Mutational analysis of a nanobody against a 4Fe-4S binding protein from Myxococcia

A surface built from short helices and cysteine-rich loops poses a mixed chemical problem. Nonpolar side chains lie close to charged groups and exposed backbone, and a binder must cover the former without leaving the latter short of hydrogen bonds or water. The target here, a 4Fe-4S binding protein from Myxococcia, presents such a surface to a 121-residue nanobody. All structures and binding effects described below are inferred by computation, and none has been measured.

Target sequence: MKVLTPHPEKCQGAFACVHACAKVLNKKDDLAHSAIRPRKTHQGFAFTVCNQCGECIAVCPTGALRRNKAGTVLIQRDLCVGCLMCIGFCPHKAMFRVPGTATPFKCTSCGNCVKACPHGALSLEAQDHANLPV

Starting nanobody sequence: QVQLQESGGGVVGPGGSLRLACAFSGRTFSHYDMAWFRQTPGEERDFVAAIFVKGGSTSYGDFVEGRFTITRDNAKNTVNLQMNFLKPEDTADYYCAAPDLTPRHRGSAYWGQGTQVTVSS

The two are predicted to dock like this:
């Protein structure tokens, strides 16, 4: 599967990734609607983004969270009941709520943030998922 | 079969404190991540706090703003939520939950019956 992988040492704070992600996922342009979340630290930059570990699948009561054939964990919105279990039990804190709603969203490994970054601070990298929740 | 039972809810004034407890039984407690959720009648459920087996790490909903602390006690098979500086908007039914640990299963979670917290003016 392809996993969005930050390279914080290359980040220079353009945050074009935030705008691209928010636009693709939620038709917005701000951090609160982005599934990739860079932040400035005293040593540079750090990122919060889903690594497709699938812990959210195990807690979903309706089966709305499942892997596609590529191994990416996706949310089938018509099965989602807004219980937010997937947000609470995400060990990476990378499952988010659309502001003002009970609608979850996450990184879908779409790569638009990779294309948007002017400094090559993001990539999609192959990861083994044989022992991860399905 | 996991069973969860919340306690410790009640009525408190603004700025007050409550300590909620969730008793876990039926399976090996130390293997389970635990979480608290809340729901106000007529509103969507909201995430409050979680504590994870791996590394003992914790996570909190944004509205918590450092006011709540989740802890686990493996000797007593309980998870606790210390709630400080309570506000009227914290009024809700509070539920503890644990994930279904069935491997490679689209699972469900286990829920308690809830305990009411009321923060009145």
């Amino acid at each position: 599967m392809k996993v969005l992988t930050p390279h914080p040492e290359k980040c220079q704070g353009a945050f074009a990734c935030v705008h691209a992600c928010a636009k693709v996922l939620n038709k917005k342009d701000d951090l609160a609607h982005s599934a990739i979340r860079p932040r400035k630290t005293h040593q540079g930059f750090a990122f919060t983004v889903c690594n497709q570990c699938g812990e959210c699948i195990a807690v979903c009561p309706t089966g709305a969270l499942r892997r596609n054939k590529a191994g990416t964990v996706l949310i089938q919105r018509d099965l989602c009941v807004g219980c937010l279990m997937c947000i609470g039990f995400c060990p990476h804190k990378a499952m988010f709520r659309v502001p003002g709603t009970a609608t979850p969203f996450k990184c879908t490994s779409c790569g638009n943030c990779v294309k948007a970054c002017p400094h090559g601070a993001l990539s999609l990298e192959a990861q083994d998922h044989a022992n991860l929740p399905v | 079969q996991v069973q969860l039972q919340e306690s410790g809810g009640g009525v408190v004034g603004p700025g007050g404190s409550l300590r909620l407890a969730c008793a876990f039984s039926g399976r090996t407690f130390s293997h389970y991540d635990m979480a608290w959720f809340r729901q106000t009648p007529g509103e969507e459920r909201d995430f409050v706090a979680a504590i994870f087996v791996k590394g003992g790490s914790t996570s909190y909903g944004d509205f918590v703003e450092g006011r709540f602390t989740i802890t686990r006690d493996n000797a007593k098979n309980t998870v606790n939520l210390q709630m400080n500086f309570l506000k009227p908007e914290d009024t809700a039914d509070y539920y503890c939950a644990a994930p279904d640990l069935t491997p490679r299963h689209r699972g469900s979670a286990y829920w308690g019956q809830g305990t009411q917290v009321t923060v009145s003016s």

Residues are numbered sequentially along each chain, without an antibody numbering scheme. Mutations are always in the binder, and each design is compared with the parent sequence, the best one found up to that point. The starting nanobody has no reliably predicted binding position.

The first design combines A35S in CDR1, S59G in CDR2 and R104L in CDR3, and is expected to be a weaker binder. It adds a hydroxyl, removes another and replaces a positive charge with a nonpolar branch. Neither sequence settles into a dependable complex, so contacts cannot explain the difference. The starting sequence remains the parent.

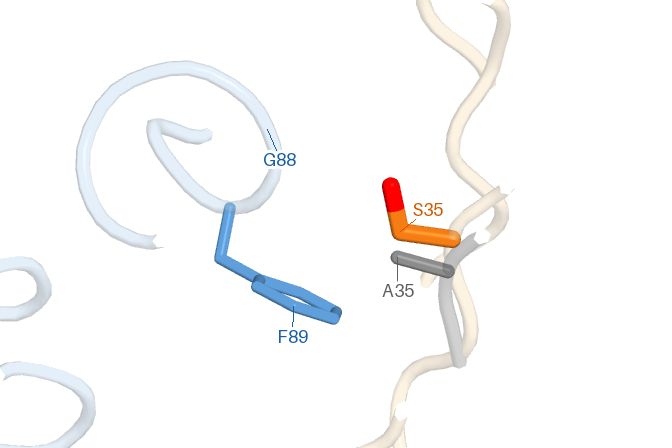
A35S near target Gly88 and Phe89, with the old side chain in gray, the new one in orange and target residues in blue. Each close-up shows one of several predicted models, with close polar atoms joined by dashes; the text counts only contacts that most of the models share.

With A97L, at the base of CDR3, predicted affinity falls. Leucine offers more nonpolar surface than alanine, but the binding position stays uncertain and no particular contact can be blamed. Ala97 is retained.

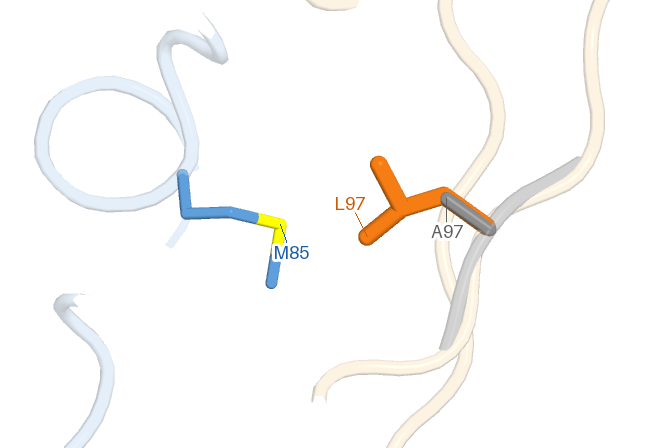
A97L near target Met85, with the old binder superimposed on the new pose.

A35M on its own is predicted to destabilize the complex. The long, flexible methionine in CDR1 likewise yields no well-defined interface, leaving the result without a structural explanation. The parent sequence is unchanged.

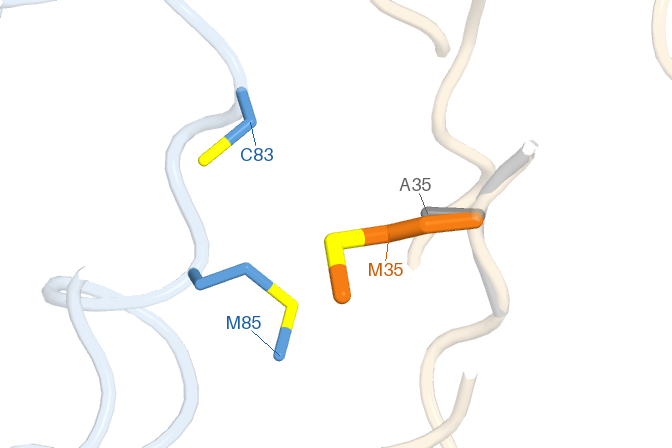
A35M near target Cys83 and Met85, with the old binder superimposed on the new pose.

The next design carries D33N in CDR1, F52D in CDR2 and P99R in CDR3, and is expected to be a much stronger binder. A defined complex now appears. Binder Asn33 rests against target Phe89, while binder Arg99 forms a salt bridge with target Glu55 and packs against Glu55, Val59 and Phe89. Binder Asp52 finds no consistent partner. Arginine plausibly suits this helical patch because its long stem can cover nonpolar surface while its tip reaches the acid, and a neutral amide should be easier than aspartate to bury beside a phenyl ring. The individual contributions are not separated, and all three mutations enter the parent sequence.

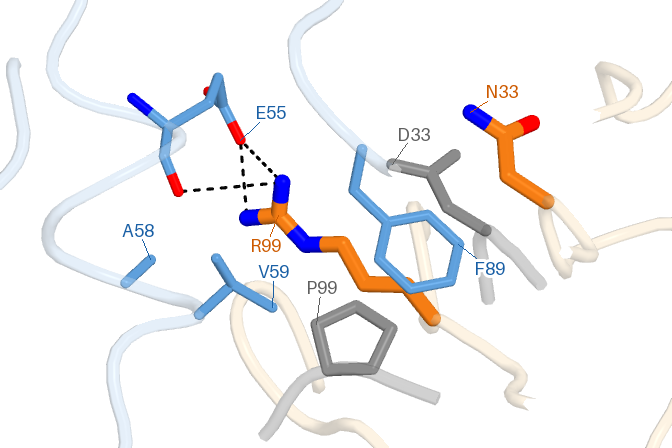
P99R and D33N with target Glu55, Ala58, Val59 and Phe89.

D52F restores the original CDR2 residue, and predicted affinity rises. Where aspartate made no lasting contact, binder Phe52 lies against target Phe89, Cys90 and Pro91, a nonpolar patch suited to an aromatic ring. The backbone of binder Arg45 also gains a hydrogen bond to target Arg97. Binder Ser57 loses its hydrogen bond to target Lys93, and Arg99 no longer packs against Glu55, although their salt bridge persists. The reversal indicates that the earlier predicted gain came from D33N, P99R or both. Phe52 is carried forward.

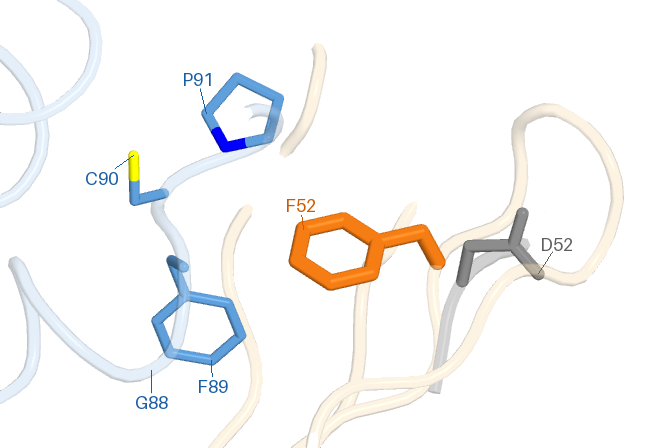
D52F with target Gly88, Phe89, Cys90 and Pro91.

Together, A35M, A97F and A109L are predicted to destabilize the complex severely. In the parent sequence, binder Ala35 and Ala97 both touch target Phe89, and Ala109 in CDR3 touches target Met85. With all three enlarged, the nanobody can no longer be placed reliably. Crowding is a reasonable inference, since methyl groups already reach the target, but it cannot be assigned to one position. The alanines stay.

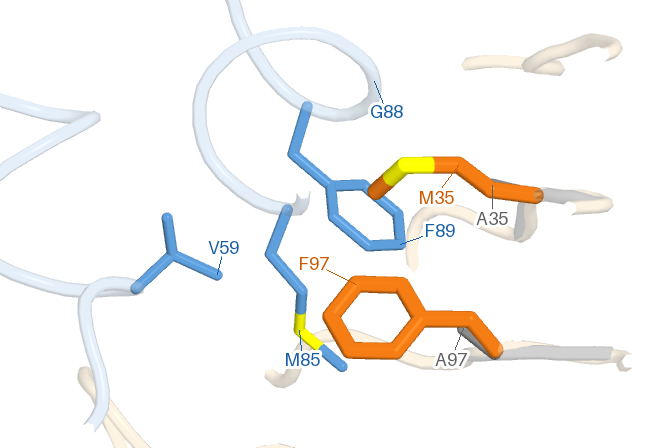
A97F and A35M near target Val59, Met85, Gly88 and Phe89, with the variant superimposed on the parent's pose.

M34V in CDR1 leaves predicted affinity essentially unchanged. Methionine and valine each only graze target Phe89. This position usually points into the nanobody core, which may explain why a nonpolar exchange matters little to the interface. The parent sequence keeps Met34.

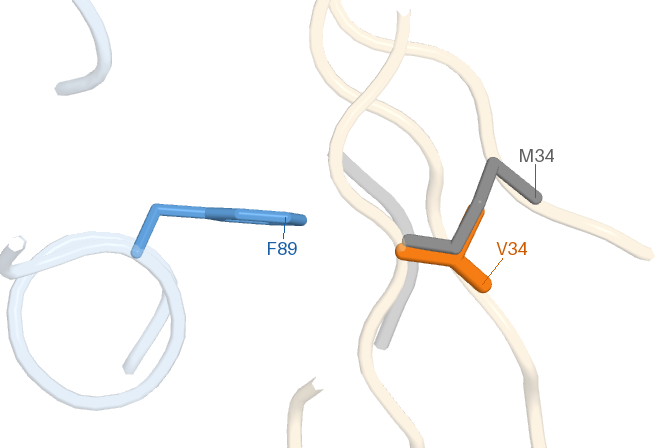
M34V beside target Phe89.

The design bearing S108Y in CDR3 is expected to be a far weaker binder. Binder Ser108 has no persistent contact with the target at this stage, yet with tyrosine the binding position becomes uncertain. Lost contacts at this residue do not account for that, and the bulky ring may instead disturb the shape of the loop. Ser108 is retained.

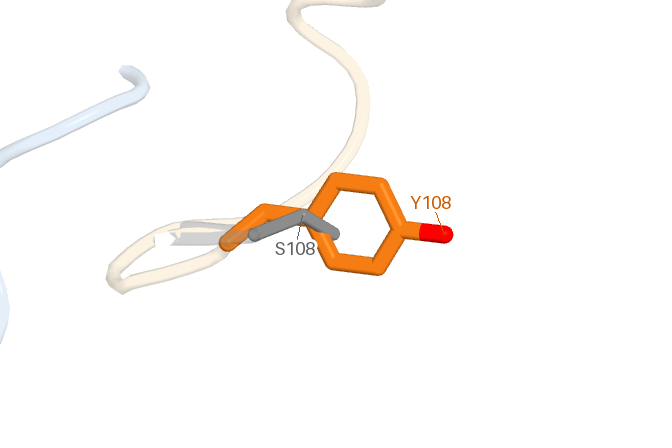
S108Y, with no target residue close enough to be drawn.

Predicted affinity falls sharply with F52V. The CDR2 ring that covered target Phe89, Cys90 and Pro91 gives way to a short, branched side chain, and no dependable complex remains. Nonpolar character alone is apparently insufficient. Because aspartate here did allow a defined complex, loss of the ring cannot be the whole explanation, and valine's branching next to the backbone may also matter. Phe52 stays.

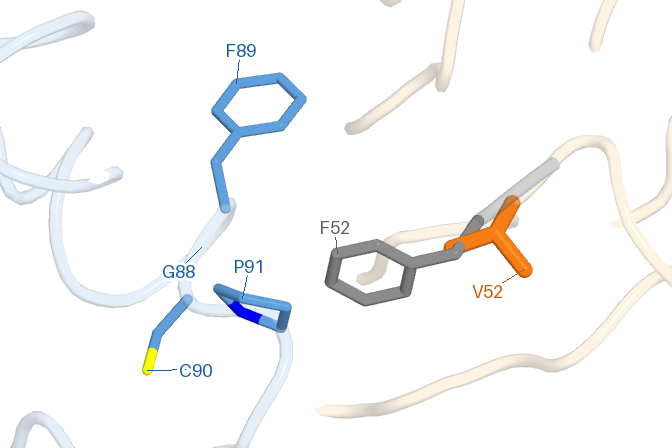
F52V with target Gly88, Phe89, Cys90 and Pro91.

Pairing F52M with R99K is predicted to destabilize the complex. Binder Met52 still reaches target Phe89 but misses Cys90 and Pro91. Binder Lys99 reproduces the salt bridge to Glu55 and the packing against Val59 and Phe89, and binder Ala109 picks up a contact with Val59. The reduced coverage at position 52 is the more visible cost, although a penalty from lysine cannot be excluded. Neither mutation is adopted.

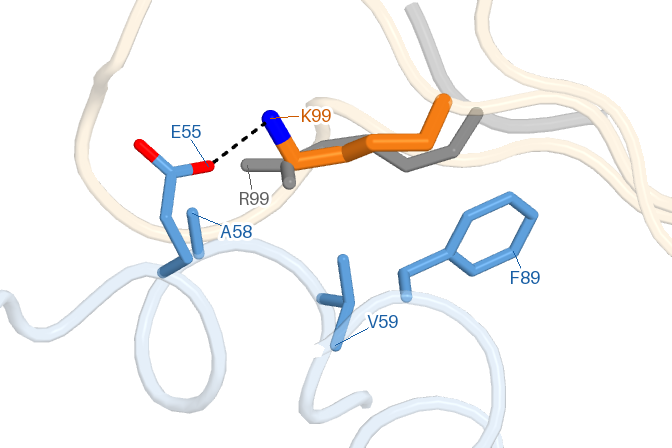
R99K with target Glu55, Ala58, Val59 and Phe89.

With S59K in CDR2, the nanobody is expected to be a much weaker binder. Binder Ser59 lies against target Lys93, and the lysine variant has no well-defined placement. Repulsion between neighboring positive charges is a plausible cause. The parent sequence is unchanged.

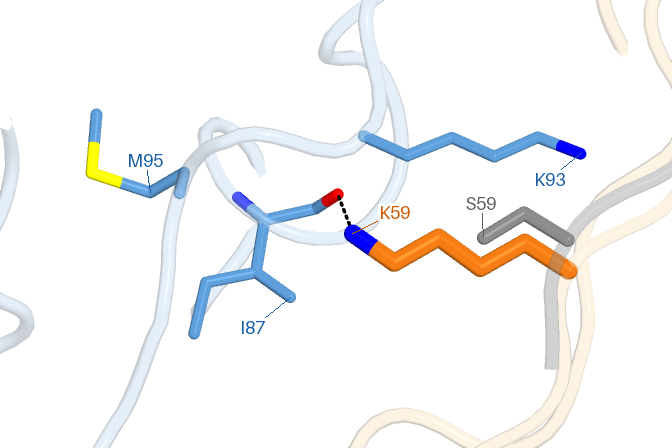
S59K with target Ile87, Lys93 and Met95.

A109G in CDR3 is predicted to stabilize the complex. Alanine packed against target Met85, whereas glycine only brushes Met85 and Val59. Next door, however, binder Ser108 gains a hydrogen bond between its own backbone and that of target Ala58. Removing the methyl group may give the loop the room or flexibility to approach this helix, trading a little packing for backbone pairing. Gly109 joins the parent sequence.

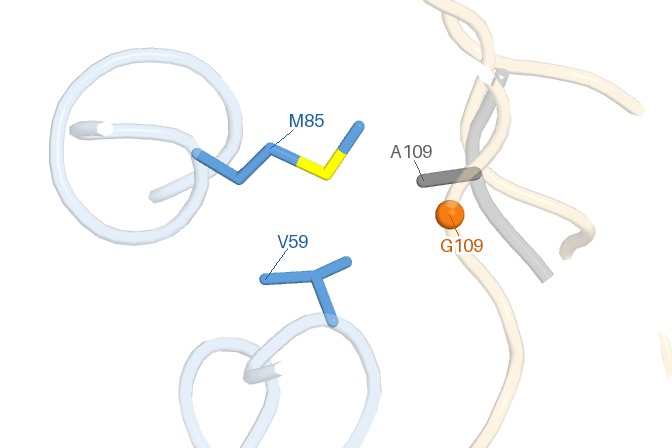
A109G with target Val59 and Met85.

When R106T and G109F are introduced together in CDR3, predicted affinity drops steeply. Binder Arg106 had donated a hydrogen bond to the backbone of target Leu65, a reach that threonine is unlikely to match, and phenylalanine adds bulk where glycine skimmed Val59 and Met85. The variant cannot be positioned with confidence. Either mutation could be responsible, and both are discarded.

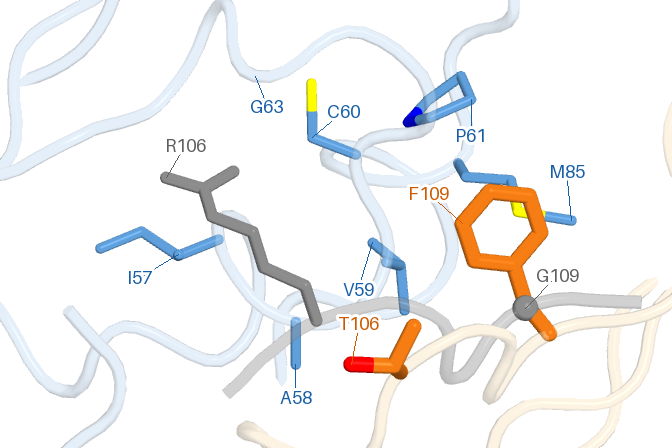
R106T and G109F near target Ile57, Ala58, Val59 and Met85, with the variant superimposed on the parent's pose.

N33V in CDR1 is predicted to destabilize the complex strongly. Binder Asn33 packs against target Phe89, and although valine might seem a natural partner for that ring, the defined binding position is lost. The contacts do not show why, but the flat, neutral amide may fit in a way that a branched side chain cannot. Asn33 is kept.

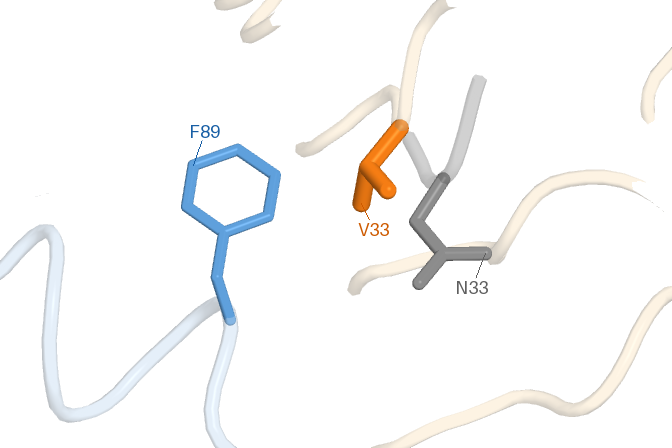
N33V beside target Phe89.

A design combining S59R, H105Y and S108T is expected to be a far weaker binder. In the parent sequence, binder Ser59 touches target Lys93, His105 in CDR3 packs against Pro133 and hydrogen bonds to the backbone of Val134, and Ser108 pairs with the backbone of Ala58. The variant has no reliable placement. Arginine again puts a positive charge near Lys93, and threonine could hinder the close approach to Ala58, but these effects are not separable. None of the mutations is carried forward.

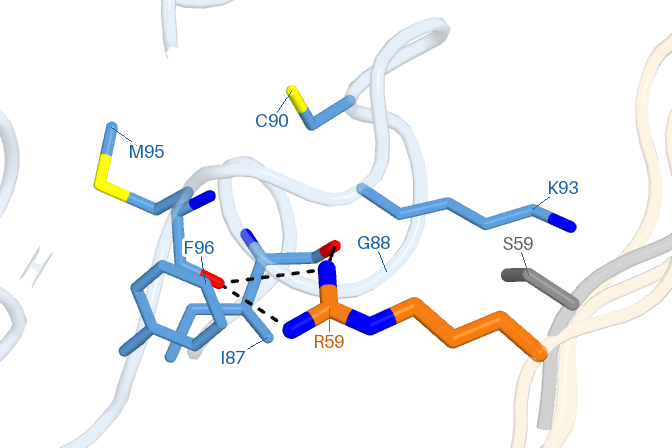
S59R with target Ile87, Gly88, Cys90, Lys93, Met95 and Phe96.

N33H with S59R also brings a large fall in predicted affinity. Here the complex remains defined. Binder His33 keeps the contact with target Phe89, and Arg59 packs against Lys93 while hydrogen bonding to the backbone of Ile87 and Cys90. Binder Glu44 gains packing and a salt bridge with target Arg97. However, binder Phe47 loses target Ile87, and Phe52 loses Phe89 and Cys90. The new polar contacts apparently fail to compensate for the lost aromatic packing, though which mutation causes the shift is unresolved. The parent sequence stands.

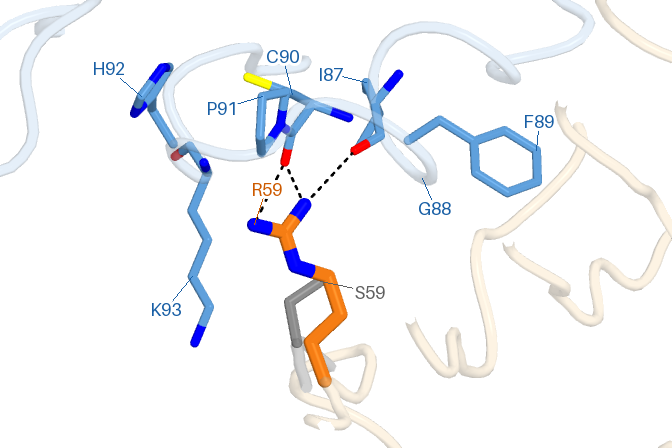
S59R with target Ile87, Gly88, Phe89, Cys90, Pro91 and Lys93.

S59Y together with H105W is predicted to stabilize the complex. Binder Tyr59 maintains the contact with target Lys93, offering an uncharged ring to the lysine's hydrocarbon stem. Binder Trp105 gives up histidine's hydrogen bond to the backbone of Val134 but extends its packing from Pro133 to Asn131 and Leu132, at the end of the target chain. Broader aromatic coverage could explain the gain, although neither mutation is tested alone. Both are adopted.

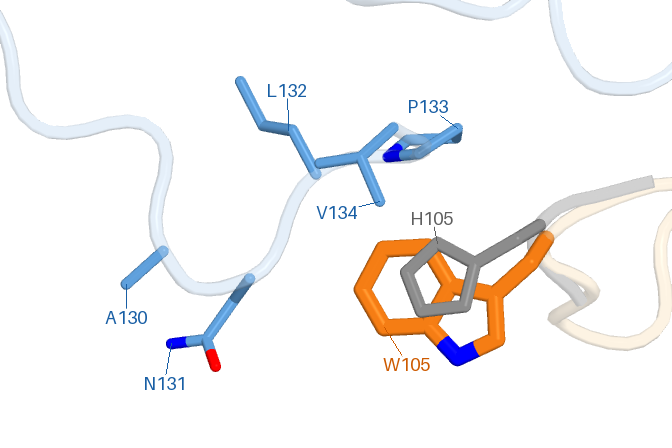
H105W with target Ala130, Asn131, Leu132, Pro133 and Val134.

This design is the best of the series. It differs from the start by D33N, S59Y, P99R, H105W and A109G, has a confidently modelled interface and is expected to be a much stronger binder than the starting nanobody.

Final sequence: QVQLQESGGGVVGPGGSLRLACAFSGRTFSHYNMAWFRQTPGEERDFVAAIFVKGGSTYYGDFVEGRFTITRDNAKNTVNLQMNFLKPEDTADYYCAARDLTPRWRGSGYWGQGTQVTVSS

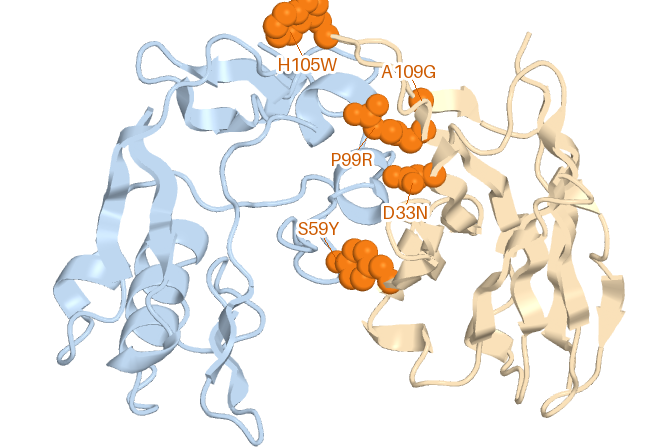
The whole final complex, with the target in pale blue, the binder in pale orange and the side chains that differ from the start as orange spheres.

The predictions favor a binder that surrounds target Phe89 with a neutral amide at position 33, alanines at 35 and 97, phenylalanine at 52 and arginine at 99, which also pairs with target Glu55. In CDR3 they favor glycine at 109 and serine at 108, with the backbone at 107 and 108 hydrogen bonded to target Ala58. Binder Arg106 packs against target Ile57 and reaches the backbone of Leu65 and Val134. Tyr59 against target Lys93 and Trp105 against target residues 131 to 133 are favored as a pair. The unmutated framework completes the modelled interface: binder Phe37, Arg45, Phe47 and Trp111 cover the target's Cys83 to Gly88 stretch, and Asp46 forms a salt bridge with target Arg97.

The predictions argue against valine at binder position 33, replacing the ring at 52, a positive charge at 59 and a bulky side chain at 108. Enlarging 35, 97 or 109 is also disfavored, though that evidence comes from combined mutations or uncertain structures. Overall, the models favor small residues where the nanobody lies close to the target's helices, aromatic rings over the flanking loops and a positive charge directed at Glu55.